# Antibody variants against a Diaporthales thioesterase domain-containing protein

The target is a thioesterase domain-containing protein from the fungal order Diaporthales; the sequence shown may be one domain of it. The site is largely helical, with adjoining loops and strands, and mixes nonpolar patches with charged side chains.

Target sequence: MADQPSSPNAPISVYTHVSKVWATKITTSQPYSLLIPTIRLASATSDGRVTGRLVLEDQHVNSLGGIHGTTSAAVVDFSAGMAIVARSGGEKTGVSTDIHLSYVASARVGDEVEVECWVNRLGRNLAYTGVEIRKVAREGEGGKVLVTGSHTKFVA

Starting antibody Fv: VH: QVQLQQSGPRLVRPSQTLSLTCAISGDSVSSDFRTWSWIRQSPSRGLEWLGRTLYFDKTINDYAVSVKSRITVNPDTSRNQFTLQLNSVTPEDTALYYCARALDEIVNPLLIGFAYWGQGTLVTVSS VL: QSALTQPASVSGSPGQSITISCTGTSSDVRFLSALNWYQQHPDKAPKVLLYEVSKRPSGVSSRFSGSKSGNTASLTISGLQAEDQADYHCSSLGPLGRWVFGGGTKLTVL

Modelled complex:
């Protein structure tokens, strides 16, 4: 059964469990601490679906003012580990074997983006995830897809 | 209501270790999603964050680069307090020392500033 | 270690609005979405006025407002009162998610 998204006052839940791993990785893993320390967990469910939010700042964009491919890759790298933790109930985030991303649109400084990552399959040795980064919808505007992709991690 | 009460010596000689304690009431040092920090203030340097301890199934510590080689922040769950140790002090470590707790934040403890402060302890480092 | 630049002092007369700036350098502080403001009266601990640029904790007057543009955050105090005379500090996240503070701004109410 999927947990309700975003439940800050609930008893120990998938969201709370993922939040602990999230905070640990942000504080102890320097690539995340250097580039995306402001990313926030928005939802997590036991089927291995998580969403996160990030407000873009100068360090997140390229010279043309659009979200940098490395920012997107870091967000994807981080979020797949959280999706796996949500699905497994453990603390292992795995080691990436491959990440495939298509950069299909852009966002600018000040925009908020949402990453959604979901576990397609969690096997004994490998986890297969899908991912999408979207610009957060504003009043009167639909969310725009910025990045689509897949991410496979070794979890044994 | 959360209260932070500081204690420790006010005079420390150069090359010795500065040790301060922050006793917590109305909360627990081992509560999830709490960060416990030490911050100091001097006329020449202003406010300076020194380091923090936080607890998520285990203790995690993080320290400012400027003091990383000399600092230890330790939680003590049995006494519900956390301590600062700063080794090999010099007169440049003379400052008003505060302990502080961040506002509650379930999602990311790094984003929220310091809402609860101890009373401050002026520590002088001199011969 | 100040990676946030504030003016050393500002002044204003009762009833005026004043603005205190806080500017991050390109290499040291880039996470202004996490910027806080603190008020500190003499011999007192700092008190948080604003967090996340513009959010006000319960009990803080709406005369205090915050904004940012580019790499500069601003604290605006409207309807200046004598008790606003204090030091004002900004803080934000530096590299590795570690807090940094500005050098502080002394506000004098004339």

Each chain is numbered sequentially, without an antibody numbering scheme. All structures and outcomes here are computed predictions, untested by experiment.

At the start, the heavy chain lies against the target helix from T16 to T27 and reaches target R40, while the light chain covers target Q30 to T38, along with E57 and Q59. Each variant is made from, and compared with, the best design so far, called the incumbent.

(1) For the light-chain S33→R variant, we expect weaker binding than the starting design's. The serine hydrogen-bonds to target E57 through both backbone and side chain. Arginine might seem a natural partner for glutamate, but the variant cannot be placed reliably on the target, suggesting that a small hydroxyl fits better than a long cation. Serine stays.

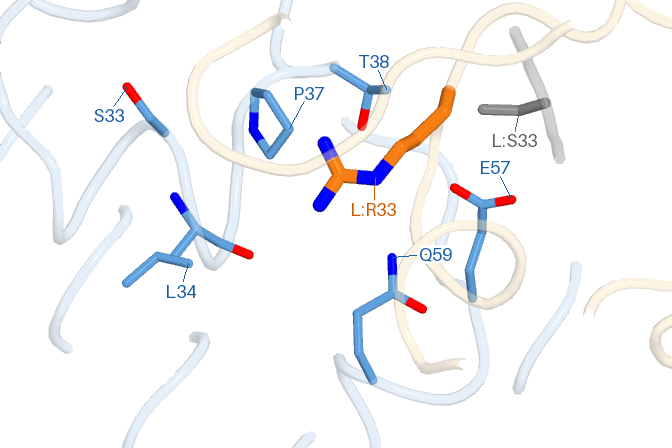
Light-chain S33→R is overlaid on the earlier pose near target E57 and Q59, with the old side chain gray, the new one orange and target residues blue. These views use one predicted model apiece and draw its polar contacts as dashes; the text counts only contacts that most of the models share.

(2) The binder is changed by light-chain L96→F, and predicted binding improves. Leucine lies against target Q30, S33 and L34. Phenylalanine keeps the packing on Q30 and L34, while its backbone hydrogen-bonds to that of target S33. The broad ring may seat the loop better on this helix. Elsewhere, contacts form with target Y15, T28 and P37, and one with Q59 is lost. This variant becomes the incumbent.

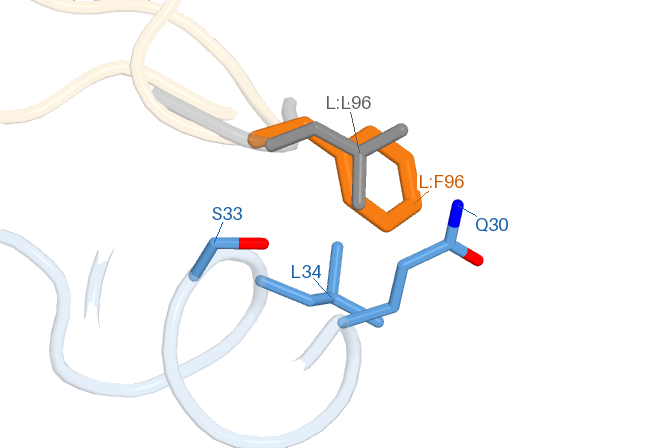
Light-chain L96→F is shown with target Q30, S33 and L34.

(3) Heavy-chain V29→L with light-chain L32→S, A34→S and F96→R is a large predicted loss for binding. Of the original residues, the first has no steady contact, the second bonds to target E57 through its backbone, and the third only grazes target T38. The fourth mutation replaces a ring beside nonpolar target L34 with a charge. That is a plausible cost, but with four changes and no reliable pose, the cause stays open. The incumbent stands.

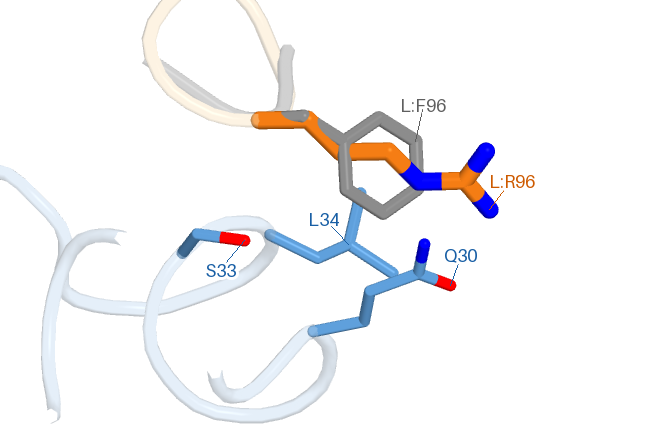
Light-chain F96→R is overlaid on the earlier pose beside target Q30, S33 and L34.

(4) With heavy-chain D32→E, F33→Q, F56→K and P109→L, the design likely ranks far below the incumbent as a binder. The original residues grip one helix: the aspartate pairs with target K20, the rings cover target T16, S19, K20 and T24, and the proline meets target A23. The variant has no dependable pose and is dropped. Losing two rings and adding positive charge near a lysine may both contribute.

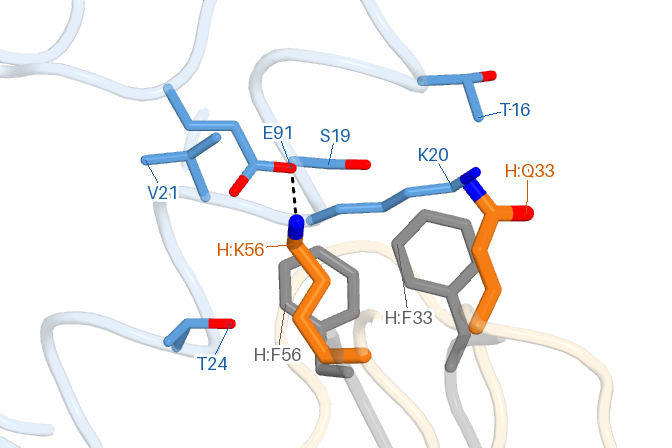
Heavy-chain F56→K and F33→Q are shown with target T16, S19, K20 and T24.

(5) Heavy-chain F56→L and D57→G with light-chain V29→W and F96→R are predicted to reduce affinity sharply. In the incumbent, these positions lie near target T24, E91, Q59 and L34, respectively. Removing the aspartate could relieve repulsion from E91, but any such benefit is outweighed, and the new contacts are uncertain. Light-chain R96 is shared with variant 3, which makes it suspect without isolating it. Nothing is carried forward.

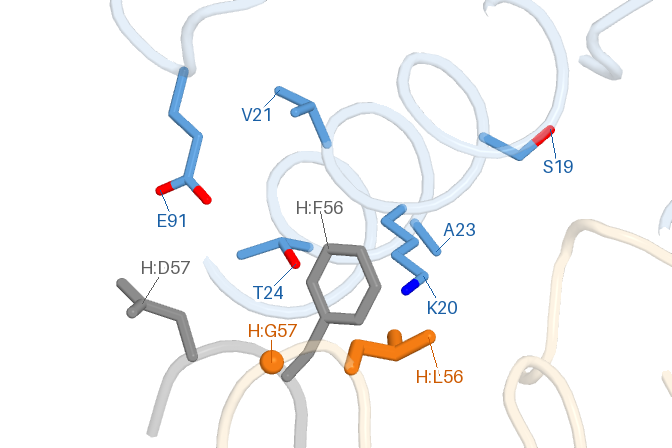
Heavy-chain F56→L and D57→G are shown with target K20, A23, T24 and E91.

(6) With the incumbent as the baseline, light-chain L32→K greatly lowers predicted affinity. Leucine's contact with target E57 is a backbone hydrogen bond, which lysine could also make, so the contacts do not explain the result. The variant finds no convincing pose, perhaps because the leucine side chain helps shape its own loop. Leucine is retained.

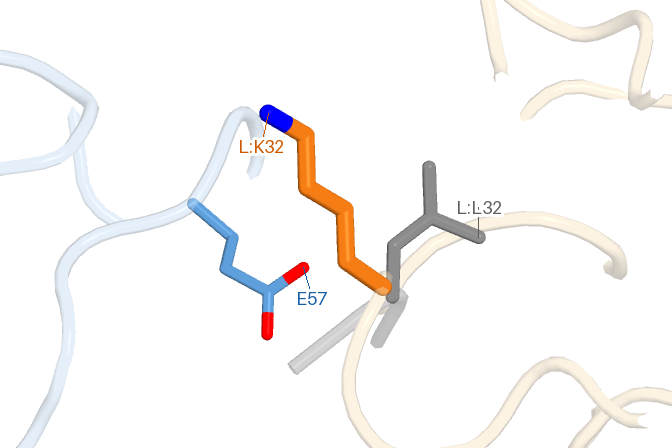
Light-chain L32→K is shown beside target E57.

(7) For the light-chain R30→V variant, we expect stronger binding than the incumbent's. Both residues hydrogen-bond to target Q59 through the backbone, so that bond needs no arginine. Compact, branched valine may steady the loop: neighboring light-chain F31 regains its contact with Q59. Heavy-chain V107 also meets target R40, while light-chain L93 leaves target P37. The mutation is kept.

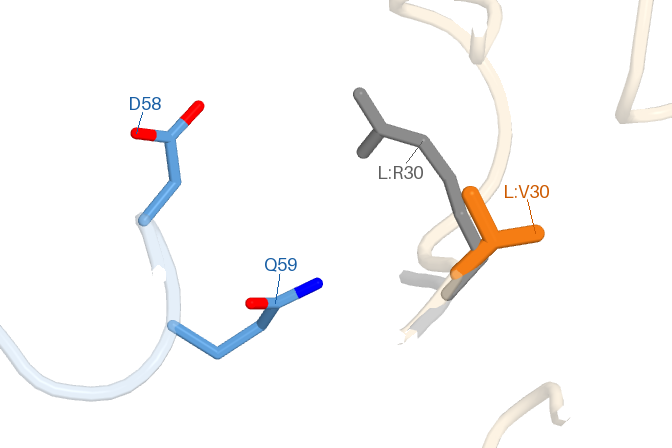
Light-chain R30→V is shown with target D58 and Q59.

(8) The binder is changed by heavy-chain D32→L and K58→S plus light-chain L93→E and F96→M, and severe impairment is predicted. The lysine and leucine being replaced have little or no target contact. The other mutations remove the salt bridge to target K20 and the ring against target Q30 and L34. These seem the likelier costs, although no trustworthy pose is available to check. The set is discarded.

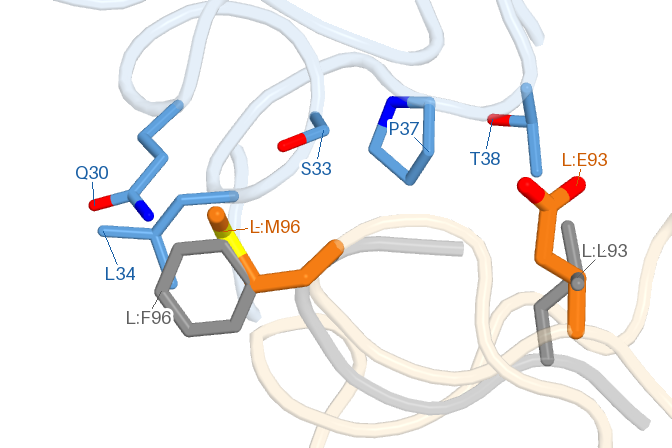
Light-chain F96→M and L93→E are overlaid on the earlier pose near target Q30, L34, P37 and T38.

(9) Heavy-chain F56→I, I60→S and V107→G with light-chain V29→Y is a predicted gain for binding. Isoleucine keeps the contact with target A23 and adds K20, while tyrosine rests on target L34 where valine touched Q59. Serine gives up most contact with target T28, and glycine gives up packing on target Y15, R40 and L41. Meanwhile, heavy-chain D57 forms a salt bridge with target K20, and heavy-chain L54 reaches target T27. Smaller side chains may let the heavy-chain loops settle more favorably, though no single mutation can be credited. All four enter the incumbent.

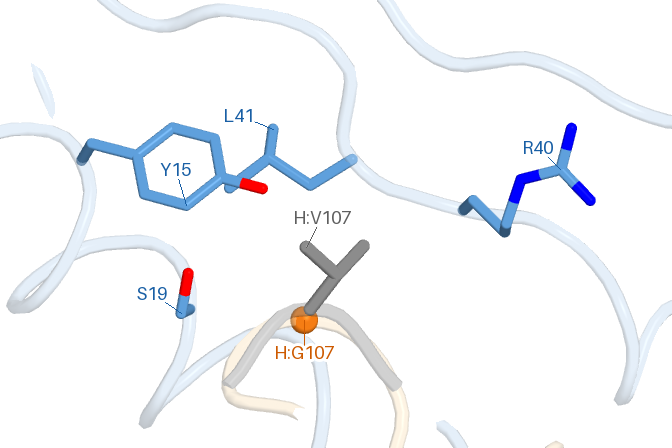
Heavy-chain V107→G is shown with target Y15, S19, R40 and L41.

(10) With heavy-chain I56→L, S60→I, D104→T and E105→D, the design likely ranks above the incumbent in predicted binding. Leucine keeps the contacts with target K20 and A23, and the restored isoleucine meets target T24. Two positions without steady contacts now engage: heavy-chain T104 bonds backbone to backbone with target D3, and heavy-chain D105 pairs with target R40. Heavy-chain R101 also forms a salt bridge to D3, and heavy-chain I106 a backbone bond to target S19, although a T27 contact is lost. Removing an acid near D3 may ease its approach, but this is not tested alone. All four are kept.

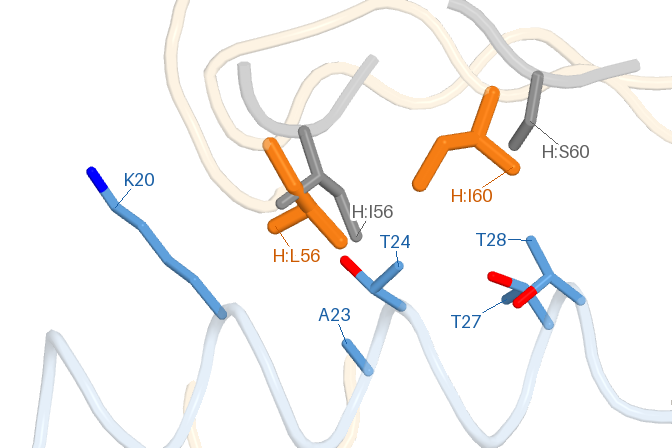
Heavy-chain I56→L and S60→I are shown with target K20, A23, T24 and T28.

(11) Heavy-chain I106→L, compared with the incumbent, is predicted to preserve affinity. The backbone bond to target S19 survives, while packing on target Y15 disappears and other contacts come and go. The Y15 contact therefore appears dispensable or readily offset. With no clear advantage to leucine, isoleucine stays.

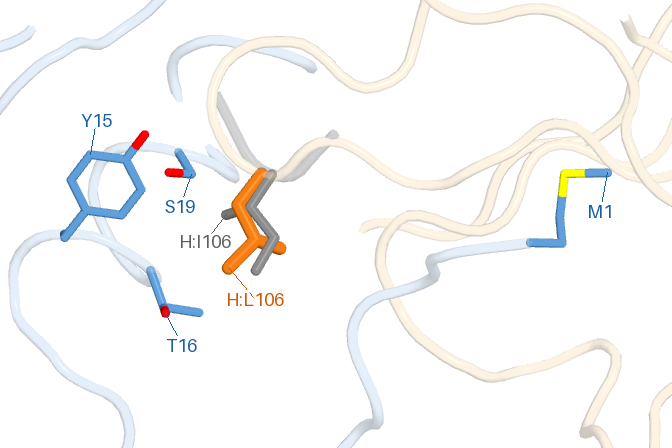
Heavy-chain I106→L is shown with target Y15, T16 and S19.

(12) Against the incumbent baseline, heavy-chain L54→S, L56→V and I106→V with light-chain F96→H lower predicted affinity. Histidine adds hydrogen bonds to target S33, and heavy-chain V106 keeps its predecessor's contacts. However, heavy-chain S54 loses a faint touch on target T27, and V56 loses target A23. Heavy-chain N108 also loses its bonds to the backbone of target P37 and I39, and heavy-chain L111 leaves target R40. Trimming several side chains may loosen the heavy chain more than the new bonds repay. The incumbent stands.

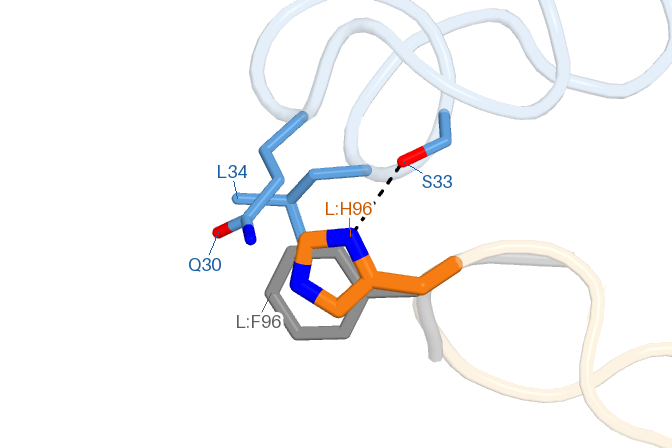
Light-chain F96→H is shown with target Q30, S33 and L34.

(13) For the light-chain S26→T variant, we expect binding on par with the incumbent's. Serine rests against target D58, whereas threonine only brushes it. This contact seems to contribute little, and serine is retained.

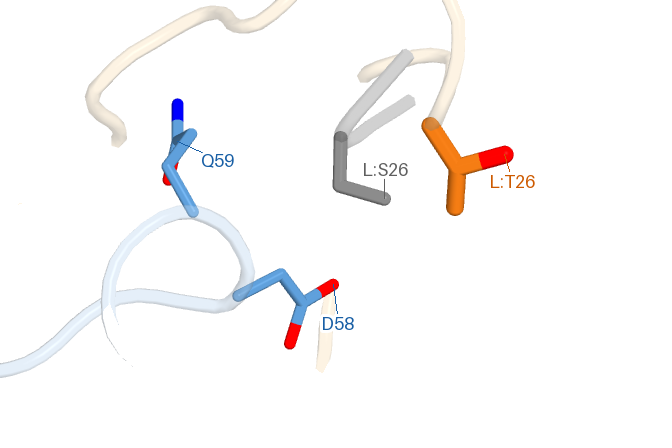
Light-chain S26→T is shown with target D58 and Q59.

(14) The binder is changed by heavy-chain L110→R, and predicted binding suffers. Both side chains touch target T27, but heavy-chain D105 loses its salt bridge to target R40, I106 its bond to target S19, and D57 its packing on target K20. Accommodating a long, charged side chain probably disturbs the surrounding loops. Leucine stays.

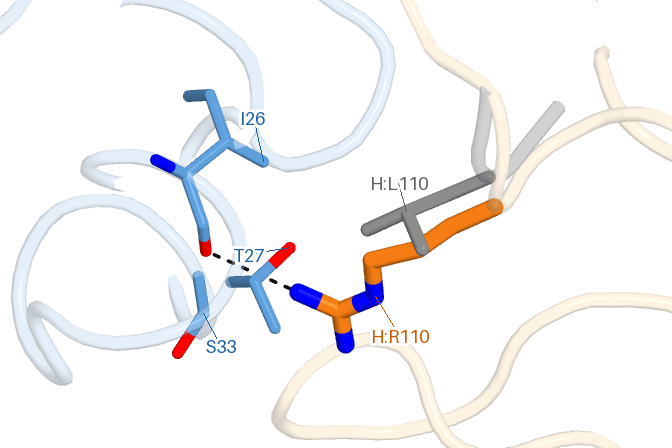
Heavy-chain L110→R is shown with target I26, T27 and S33.

(15) Light-chain F31→R is a predicted loss for binding. The ring nestles among target L35, P37, T38, Q59 and H60. Arginine keeps P37 and T38, reaches target E57 and bonds to the backbone of target L34, but abandons the rest. Light-chain V30 also loses its bond to Q59. A flat ring apparently bridges these two target segments better than a flexible cation, and phenylalanine is retained.

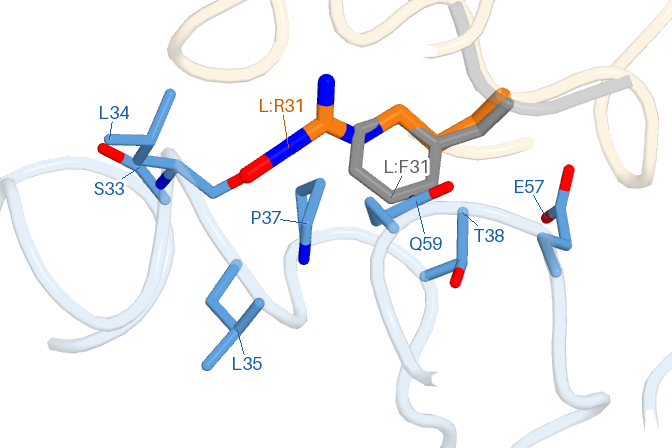
Light-chain F31→R is shown with target L34, L35, P37, T38, E57 and Q59.

(16) With heavy-chain T104→S, the design likely ranks alongside the incumbent in predicted binding. Serine preserves the backbone-to-backbone bond with target D3 and adds another hydrogen bond to it, without evident benefit. The threonine methyl group seems unimportant, and the incumbent is unchanged.

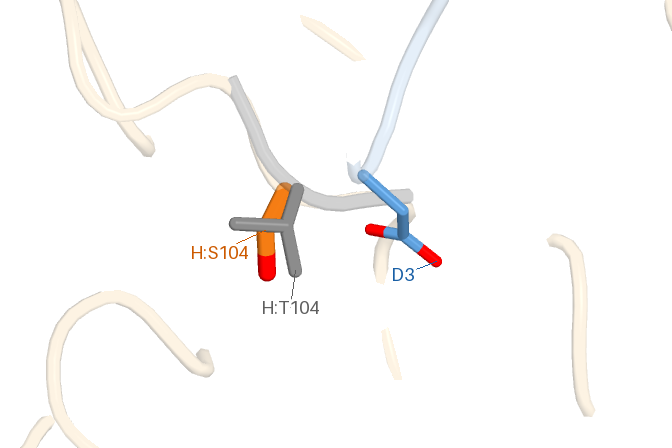
Heavy-chain T104→S is shown beside target D3.

The best design overall is variant 10, which has a confidently modelled interface and is predicted to bind far better than the start. It carries heavy-chain F56→L, D104→T, E105→D and V107→G, and light-chain V29→Y, R30→V and L96→F.

Final sequence: VH: QVQLQQSGPRLVRPSQTLSLTCAISGDSVSSDFRTWSWIRQSPSRGLEWLGRTLYLDKTINDYAVSVKSRITVNPDTSRNQFTLQLNSVTPEDTALYYCARALTDIGNPLLIGFAYWGQGTLVTVSS VL: QSALTQPASVSGSPGQSITISCTGTSSDYVFLSALNWYQQHPDKAPKVLLYEVSKRPSGVSSRFSGSKSGNTASLTISGLQAEDQADYHCSSLGPFGRWVFGGGTKLTVL

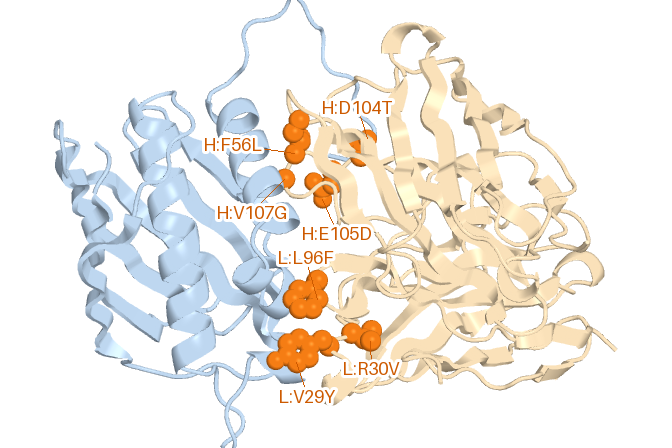
The final complex shows the target in pale blue and the binder in pale orange, with side chains that differ from the start as orange spheres.

On the light chain, the predictions favor aromatic F31 between target P37 and Q59, and F96 against target Q30 and L34. They also favor compact V30, nonpolar L32 and small, polar S33, which together present hydrogen bonds to target Q59 and E57. Single mutations support each of these preferences.

On the heavy chain, they favor nonpolar F33, L56, I60, P109 and L110 along the target helix, with acidic D32 and D57 at target K20 and D105 at target R40. Heavy-chain G107 and N108 bond to the target backbone, while R101 and a small hydroxyl residue at 104 engage target D3. Most of this evidence comes from grouped mutations or modelled contacts, so it is less certain for any one position.

The predictions disfavor long cations at light-chain 31, 32 and 33 or heavy-chain 110, even where a target acid is nearby. They also argue against giving up well-fitted nonpolar packing for an extra hydrogen bond.